# Nanobody substitutions against a YqgE/AlgH family protein

Target, a YqgE/AlgH family protein from a Verrucomicrobiota bacterium: MSLLRSCSSPLALNEFNDLSLEEWQVAFNLTLVRLQGEEKFNVSGKLLLAHPSLKDPNFRRAILFISSHEENVGAFGVVINRPTHQKLADFVAEADLPGLAGVPVYEGGPVSSNELILMGFLGEGGGQPTRFQVPLSIPDAEEILREKRGFVRAFRGYAGWEAGQLEGELGQNAWLIREADAEFMGAEADPSLWLQFMKGQGPVYYLLALAPDDPSLN

Starting nanobody: QVQLQESGGGLVQAGGSLRLSCAASGTPFSILIMGWYRQAPGKEREFVATILGNVPKKYADSVKGRFTISRDNAKNTVYLQMNSLKPEDTAVYYCAVSESSDFDDESDLDYWGQGTQVTVSS

This is the structural model for those sequences.
Amino acid sequence: MSLLRSCSSPLALNEFNDLSLEEWQVAFNLTLVRLQGEEKFNVSGKLLLAHPSLKDPNFRRAILFISSHEENVGAFGVVINRPTHQKLADFVAEADLPGLAGVPVYEGGPVSSNELILMGFLGEGGGQPTRFQVPLSIPDAEEILREKRGFVRAFRGYAGWEAGQLEGELGQNAWLIREADAEFMGAEADPSLWLQFMKGQGPVYYLLALAPDDPSLN
Amino acid sequence: QVQLQESGGGLVQAGGSLRLSCAASGTPFSILIMGWYRQAPGKEREFVATILGNVPKKYADSVKGRFTISRDNAKNTVYLQMNSLKPEDTAVYYCAVSESSDFDDESDLDYWGQGTQVTVSS
């Protein structure tokens, strides 16, 4: 399944018509950004996986879903692999949650971390999300659940990037980029998912991912 | 129910600056799509800018590079910093809120402020 061997395959250029150059040459790194010379930064709708060396406690071992990215304007995303194991009713009175009391709550990021946003992940045939909606109004969230068109998650806080900030971080290889597919966007995202993907990147990334955050604790 | 309170309009000379404010209240969720529309005399209302949380999302081409939208989440207040103002920026500026993901379709906006007048003299 995972083709994250990080080897730079000498594929013929016409083989890239089915896959983006970033997917094969970068192996979730941003080498393409440095090598292409064109400023084609659009990660809207994609996942960013924290590089194993990222030590920021807000994002270490995080998988972010980027819902909005406009070059030179900003980016907005949420951490998807930090469930609180609580429900929306634990944070908001049920009188204000018609039909949403059981919506699971995740820690979405450091910005406005005491506030909530709703996000819908909409699928076609078999529960694989093919699109998303954020923010999601209470009536729309109720409709998604009532009609079984997808799933709804609540996030405490989010991640935000100012103009140029995400592009700079991508250029410094702080994030691995991956398409958001059913494996990631399903209801089963949890903290172990990040390590699973690092294992798929190959032995160097897996070894880095297993290293303790503080080497003095060895 | 969301309530919107706008301020900051006024008269300014061409090339000058103004900052509009829009305070929102009345929602248990603090993350809203907010933004600005404007209506010049004799014209239809037009989109200006929108923000998602504290992250700018989109600007109309006519204001890009001159206007900056921002938000203070602690106050649930959105700002529109308008620089290098031109006489064609003269309009009533309306703050609006969407509870859905779409702001640039006027028919999808759920709440509107009363508007604040901006007049740019040449």

Numbering runs sequentially along each chain, without an antibody scheme. All structures and outcomes are computed, so every binding effect is a prediction.

The site combines strands and loops. The nanobody's CDR1 rests against target Leu88, Leu116, Leu118, Pro135 and Ile138 and hydrogen-bonds to Glu115. CDR2 covers target Val73 through Phe76 and Gly160. Binder Asn54 hydrogen-bonds to target Tyr158, and framework Asn73 to Ser112 and Tyr158.

Each round makes substitutions in the template, the best nanobody so far.

## Round 1: serine 30 to histidine, isoleucine 33 to tyrosine

Predicted affinity decreases sharply, and no reliable pose emerges. In the template's CDR1, Ser30 hydrogen-bonds to target Glu115 and Ile33 lies against target Pro135. Either new ring may be too bulky.

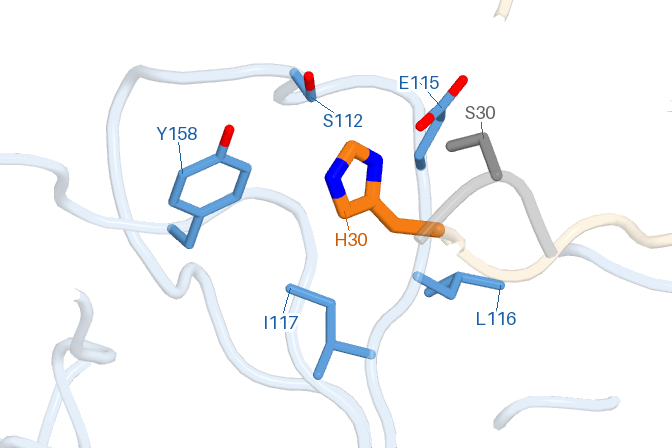
Serine 30 to histidine near Glu115, with the old side chain gray, the new one orange and target residues blue. These views use one predicted model apiece and draw its polar contacts as dashes; a bond that most other predictions lack is treated as absent in the text.

## Round 2: isoleucine 33 to valine, glycine 53 to aspartate

This pair greatly decreases predicted affinity and leaves the pose uncertain. Valine shortens the side chain that meets target Pro135, while aspartate may bury a charge where CDR2's Gly53 grazes target Tyr158.

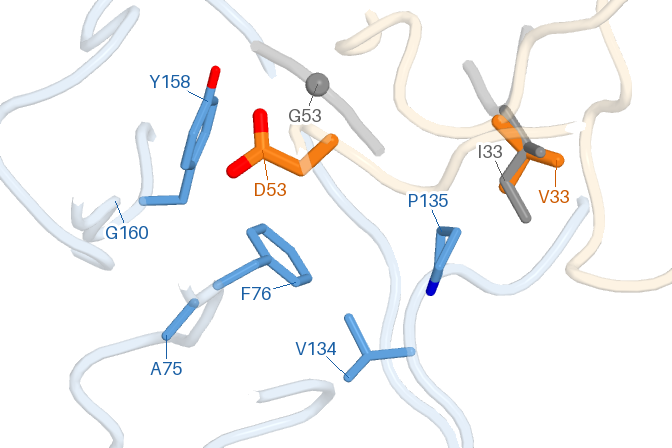
Isoleucine 33 to valine and glycine 53 to aspartate, with target Phe76, Pro135 and Tyr158.

## Round 3: glycine 53 to arginine, valine 55 to tyrosine

Predicted affinity again decreases steeply, without a dependable pose. Binder Val55 sits against target Gly74, Ala75, Phe76 and Gly160. Two large side chains probably crowd this close approach.

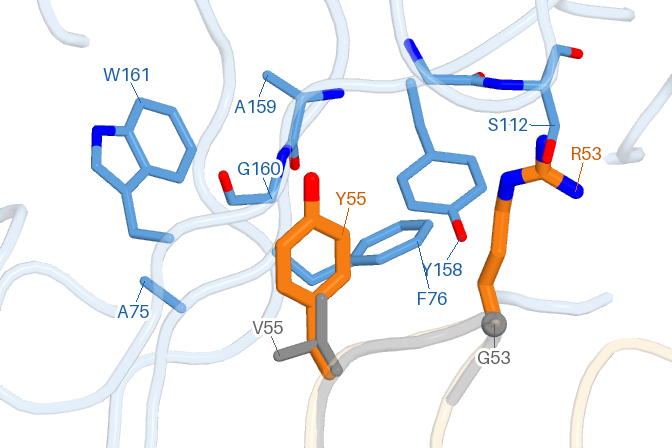
Glycine 53 to arginine and valine 55 to tyrosine, overlaid on the earlier pose near target Phe76 and Tyr158.

## Round 4: leucine 52 to valine, valine 55 to isoleucine

Predicted affinity is essentially unchanged, so the template stays. In CDR2, Val52 keeps leucine's contact with target Phe76. Ile55 loses that ring but retains Gly74, Ala75 and Gly160. Modest aliphatic exchanges appear tolerable.

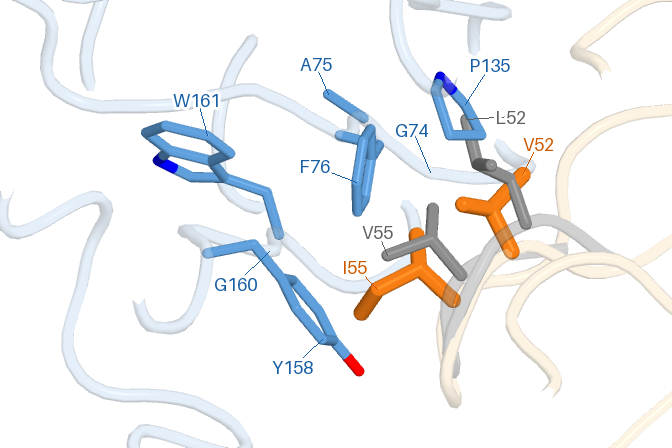
Leucine 52 to valine and valine 55 to isoleucine, beside target Gly74, Ala75 and Phe76.

## Round 5: leucine 52 to histidine, glycine 53 to alanine

A large decrease in predicted affinity follows, with no trustworthy pose. Polar histidine may replace leucine poorly against target Phe76. The effect of alanine's added methyl near target Tyr158 cannot be separated out.

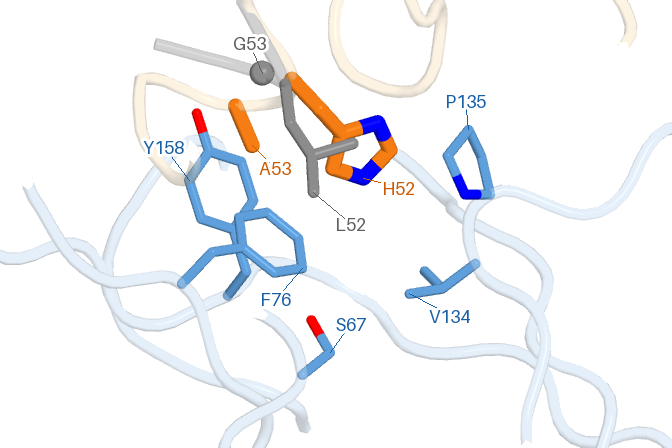
Leucine 52 to histidine and glycine 53 to alanine, overlaid on the earlier pose near target Phe76 and Tyr158.

## Round 6: serine 30 to valine, asparagine 54 to methionine

Predicted affinity decreases markedly and the pose is unresolved. Neither new side chain can reproduce the original hydrogen bonds, from Ser30 to target Glu115 and from Asn54 to target Tyr158, which plausibly explains the loss.

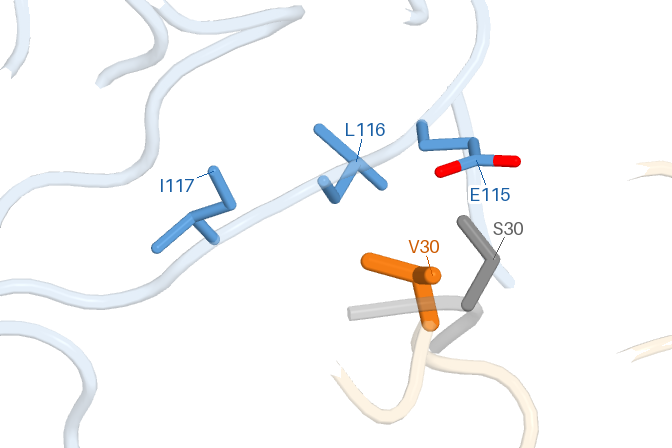
Serine 30 to valine, beside target Glu115, Leu116 and Ile117.

## Round 7: asparagine 54 to leucine, serine 101 to phenylalanine

The variant shows a steep decrease in predicted affinity and cannot be placed reliably. Leucine removes the amide facing target Tyr158, and phenylalanine adds bulk where CDR3's Ser101 brushes target Val134. Either could be responsible.

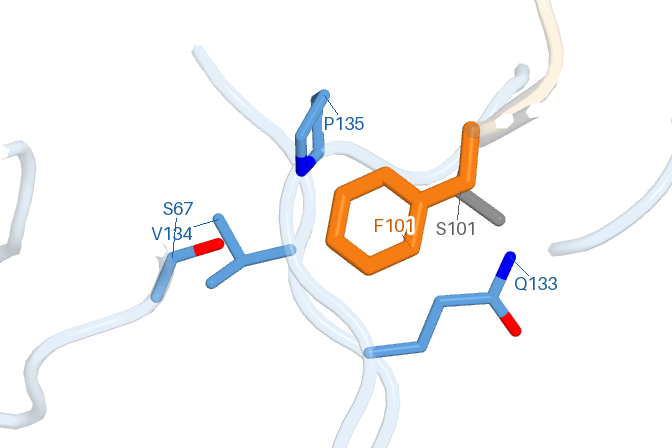
Serine 101 to phenylalanine, near target Gln133, Val134 and Pro135.

## Round 8: tyrosine 59 to leucine, serine 101 to aspartate

Predicted affinity holds about level, and the template is kept. Leu59 in CDR2 gives up tyrosine's contact with target Val73, while Asp101 only skims target Gln133 through Pro135. Binder Ser30 gains a backbone hydrogen bond with target Leu116, and binder Leu32 meets target Phe76, perhaps compensating.

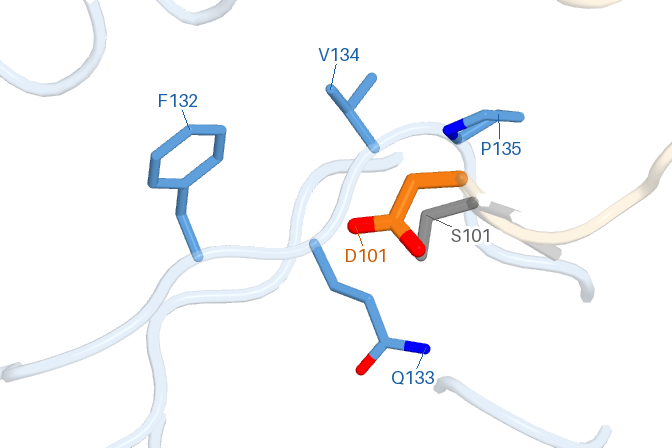
Serine 101 to aspartate, near target Gln133, Val134 and Pro135.

## Round 9: valine 55 to leucine, proline 56 to leucine

Here predicted affinity decreases heavily, with no convincing pose. Leucine branches farther out than valine and may fit badly against target Gly74 and Ala75. Binder Pro56 hardly reaches target Val73, but its ring may shape CDR2.

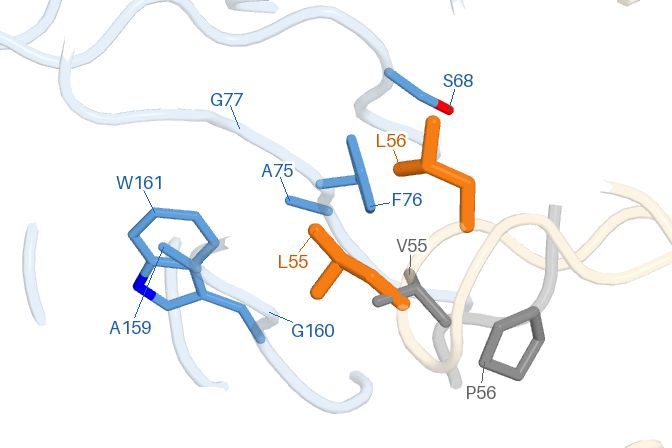
Valine 55 to leucine and proline 56 to leucine, overlaid on the earlier pose near target Ala75 and Phe76.

## Round 10: leucine 52 to asparagine, lysine 57 to asparagine

Predicted affinity decreases strongly, and the placement is uncertain. Asn52 offers an amide where leucine met target Phe76. CDR2's Lys57 only skirts target Ser68, Glu70 and Val73, though its charge may complement Glu70.

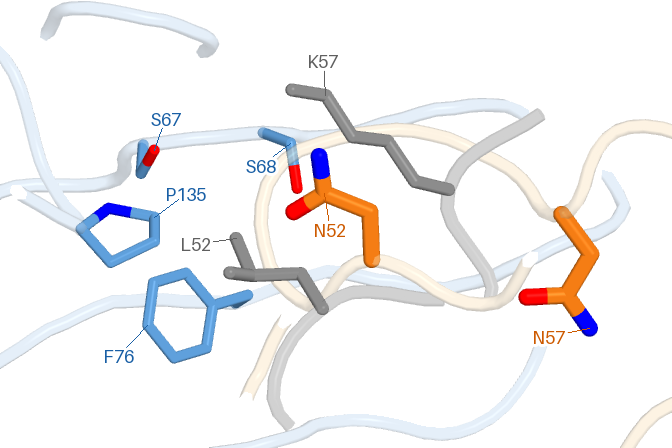
Leucine 52 to asparagine and lysine 57 to asparagine, near target Ser68 and Phe76.

## Round 11: leucine 52 to asparagine, proline 56 to serine

The result is another large decrease in predicted affinity, without a settled pose. Asn52 recurs, suggesting that target Phe76 prefers a nonpolar neighbor, although serine could also loosen CDR2.

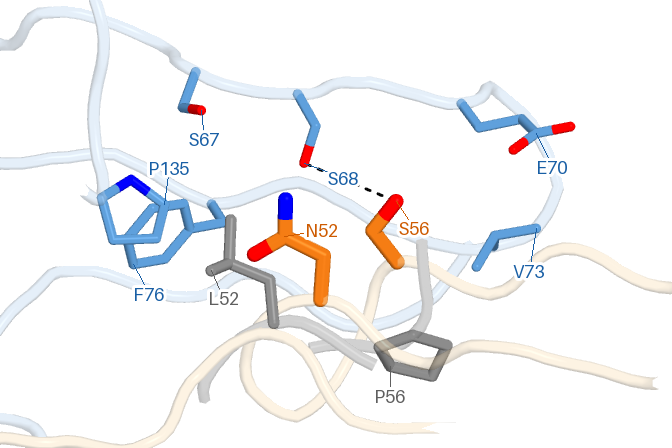
Leucine 52 to asparagine and proline 56 to serine, near target Val73 and Phe76.

## Round 12: proline 56 to phenylalanine, lysine 57 to glutamine

Predicted affinity decreases substantially, and no credible pose is found. Both original residues touch the region around target Val73 only lightly, so contacts explain little. Loop shape or lost charge may matter.

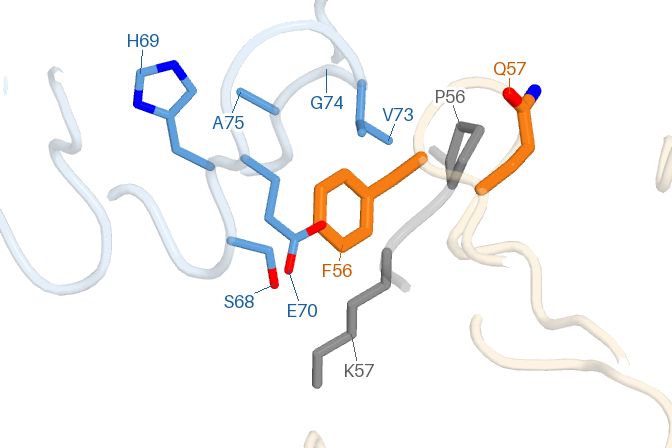
Proline 56 to phenylalanine and lysine 57 to glutamine, near target Glu70 and Val73.

## Round 13: asparagine 54 to aspartate, glutamate 99 to serine

Predicted affinity increases, and this variant becomes the template. Asp54 preserves asparagine's shape and its backbone and side-chain hydrogen bonds to target Tyr158. In CDR3, Glu99 grazed target Pro135 through Ser137, whereas Ser99 grazes only Ser137. These small contact changes do not reveal which substitution helps.

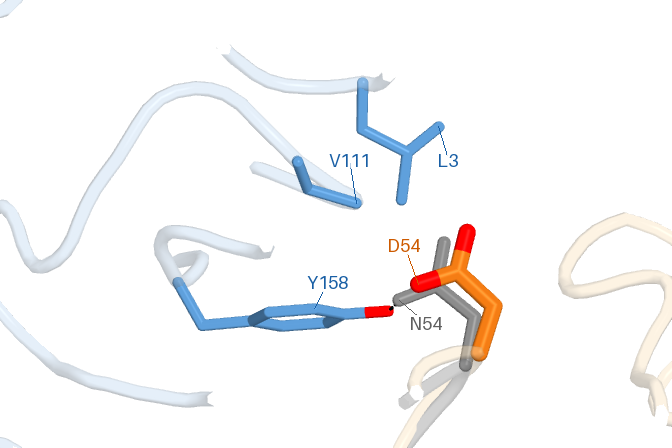
Asparagine 54 to aspartate, beside target Val111 and Tyr158.

## Round 14: leucine 52 to methionine, aspartate 54 to glycine

Against the new template, predicted affinity decreases sharply and the pose becomes unreliable. Flexible methionine replaces a leucine now touching target Phe76 and Pro135. Glycine removes the side chain bonded to target Tyr158, consistent with position 54 needing a polar group.

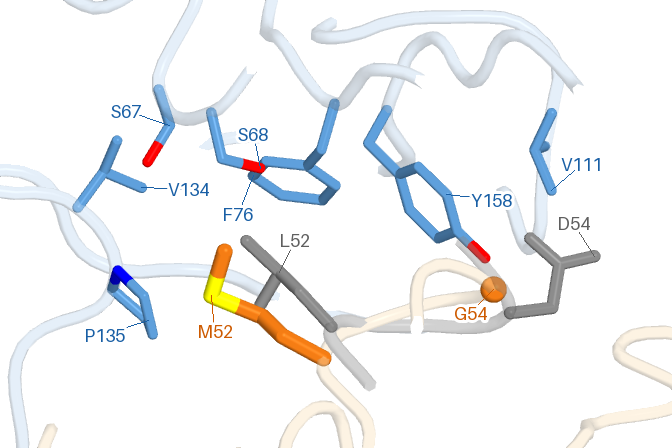
Leucine 52 to methionine and aspartate 54 to glycine, near target Phe76, Pro135 and Tyr158.

## Round 15: leucine 52 to isoleucine, phenylalanine 103 to leucine

An increase in predicted affinity carries both substitutions forward. Ile52 keeps target Phe76 but leaves Pro135, and binder Val55 loses Phe76. Position 103 in CDR3 makes no lasting target contact before or after. The contacts do not account for the gain.

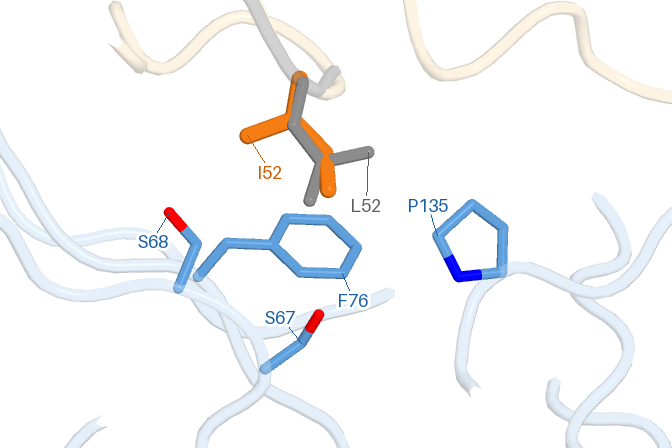
Leucine 52 to isoleucine, beside target Phe76 and Pro135.

## Round 16: lysine 58 to tyrosine, serine 101 to asparagine

Predicted affinity decreases greatly, leaving no dependable pose. In this template, Ser101 hydrogen-bonds to target Gln133, Ser137 and Asp140 and rests against Leu136. Asparagine may not fit that network, although similarly sized aspartate was tolerated before it formed. CDR2's Lys58 only brushes target Glu70 and Val73, but tyrosine there could contribute too.

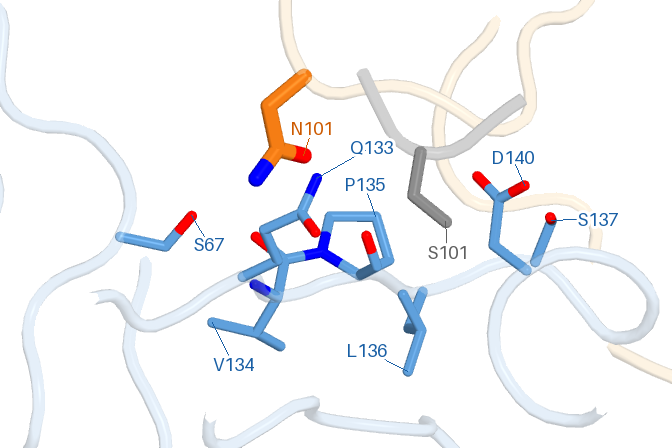
Serine 101 to asparagine, overlaid on the earlier pose near target Gln133, Ser137 and Asp140.

## Round 17: leucine 32 to phenylalanine, glycine 53 to valine

Predicted affinity increases, giving a new template. Phe32 in CDR1 retains leucine's contacts with target Ile117 and Pro135 but leaves Phe76. Val53 packs against Phe76 and Tyr158, which glycine merely grazed. A compact hydrophobe plausibly fills space between those rings, though neither substitution is tested alone.

Binder Ile52 gains target Ser68 and Pro135, and binder Phe29 trades target Leu116 for Pro139. Binder Ile33 leaves Pro135, and Asp54 loses its backbone bond to Tyr158.

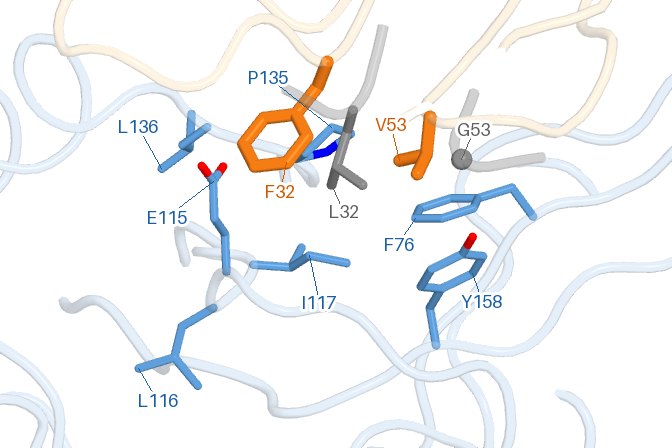
Leucine 32 to phenylalanine and glycine 53 to valine, among target Phe76, Ile117, Pro135 and Tyr158.

## Round 18: isoleucine 31 to leucine, lysine 58 to serine

Predicted affinity decreases steeply. CDR1's Ile31 had no persistent target contact, whereas Leu31 meets target Leu116, Ile117, Leu118 and Ile138. Meanwhile binder Phe29 loses target Pro139, and Ser58 loses lysine's faint touch on target Val73. The new packing may displace CDR1, but the contacts alone do not explain so large a drop.

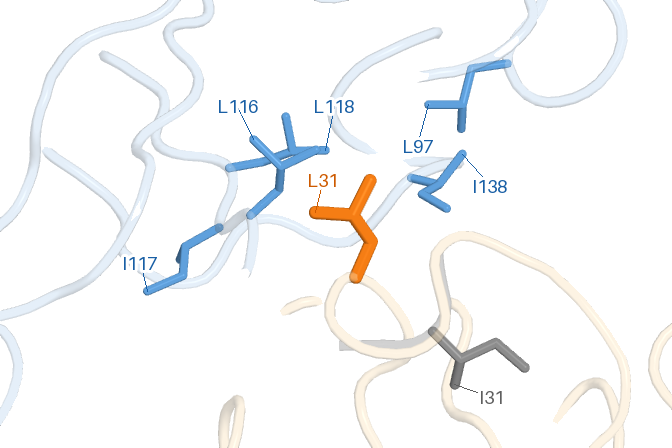
Isoleucine 31 to leucine near target Leu116, Ile117 and Ile138, with the old binder overlaid on the new pose.

## The resulting nanobody

The best design is that of round 17, with a confidently modeled interface and a large increase in predicted affinity over the start. It carries Phe32, Ile52, Val53, Asp54, Ser99 and Leu103.

Final sequence: QVQLQESGGGLVQAGGSLRLSCAASGTPFSIFIMGWYRQAPGKEREFVATIIVDVPKKYADSVKGRFTISRDNAKNTVYLQMNSLKPEDTAVYYCAVSSSSDLDDESDLDYWGQGTQVTVSS

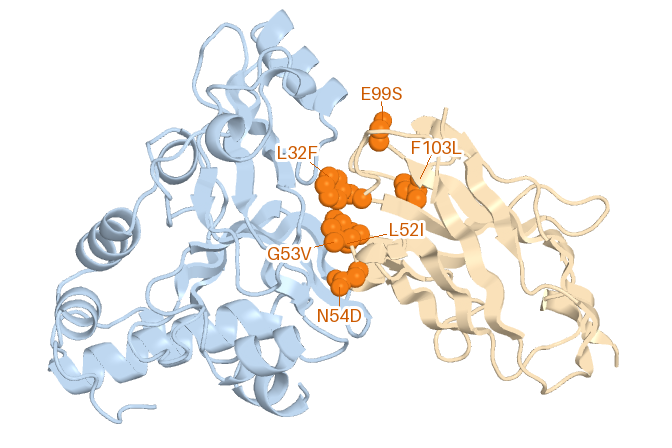
The final complex, with the target pale blue, the binder pale orange and side chains that differ from the start as orange spheres.

## What the target favors

The predictions favor compact, branched hydrophobes at binder positions 52, 53 and 55, around target Phe76. Position 54 suits a short hydrogen-bonding side chain, aspartate or asparagine, facing target Tyr158. In CDR1, the favored arrangement has Ser30 bonded to target Glu115, Phe32 against Ile117 and Pro135, and Phe29 against Pro139. At the edge, binder Lys57 meets target Ser68 and Tyr59 meets Val73, although the latter contact appears dispensable.

The predictions disfavor polar residues at binder position 52, charges at 53, a large ring at 55, and loss of hydrogen-bonding side chains at 30 or 54. Every variant replacing Pro56, Lys57 or Lys58 also fares poorly, so lightly contacting residues deserve caution. Because all substitutions come in pairs, these preferences remain inferences.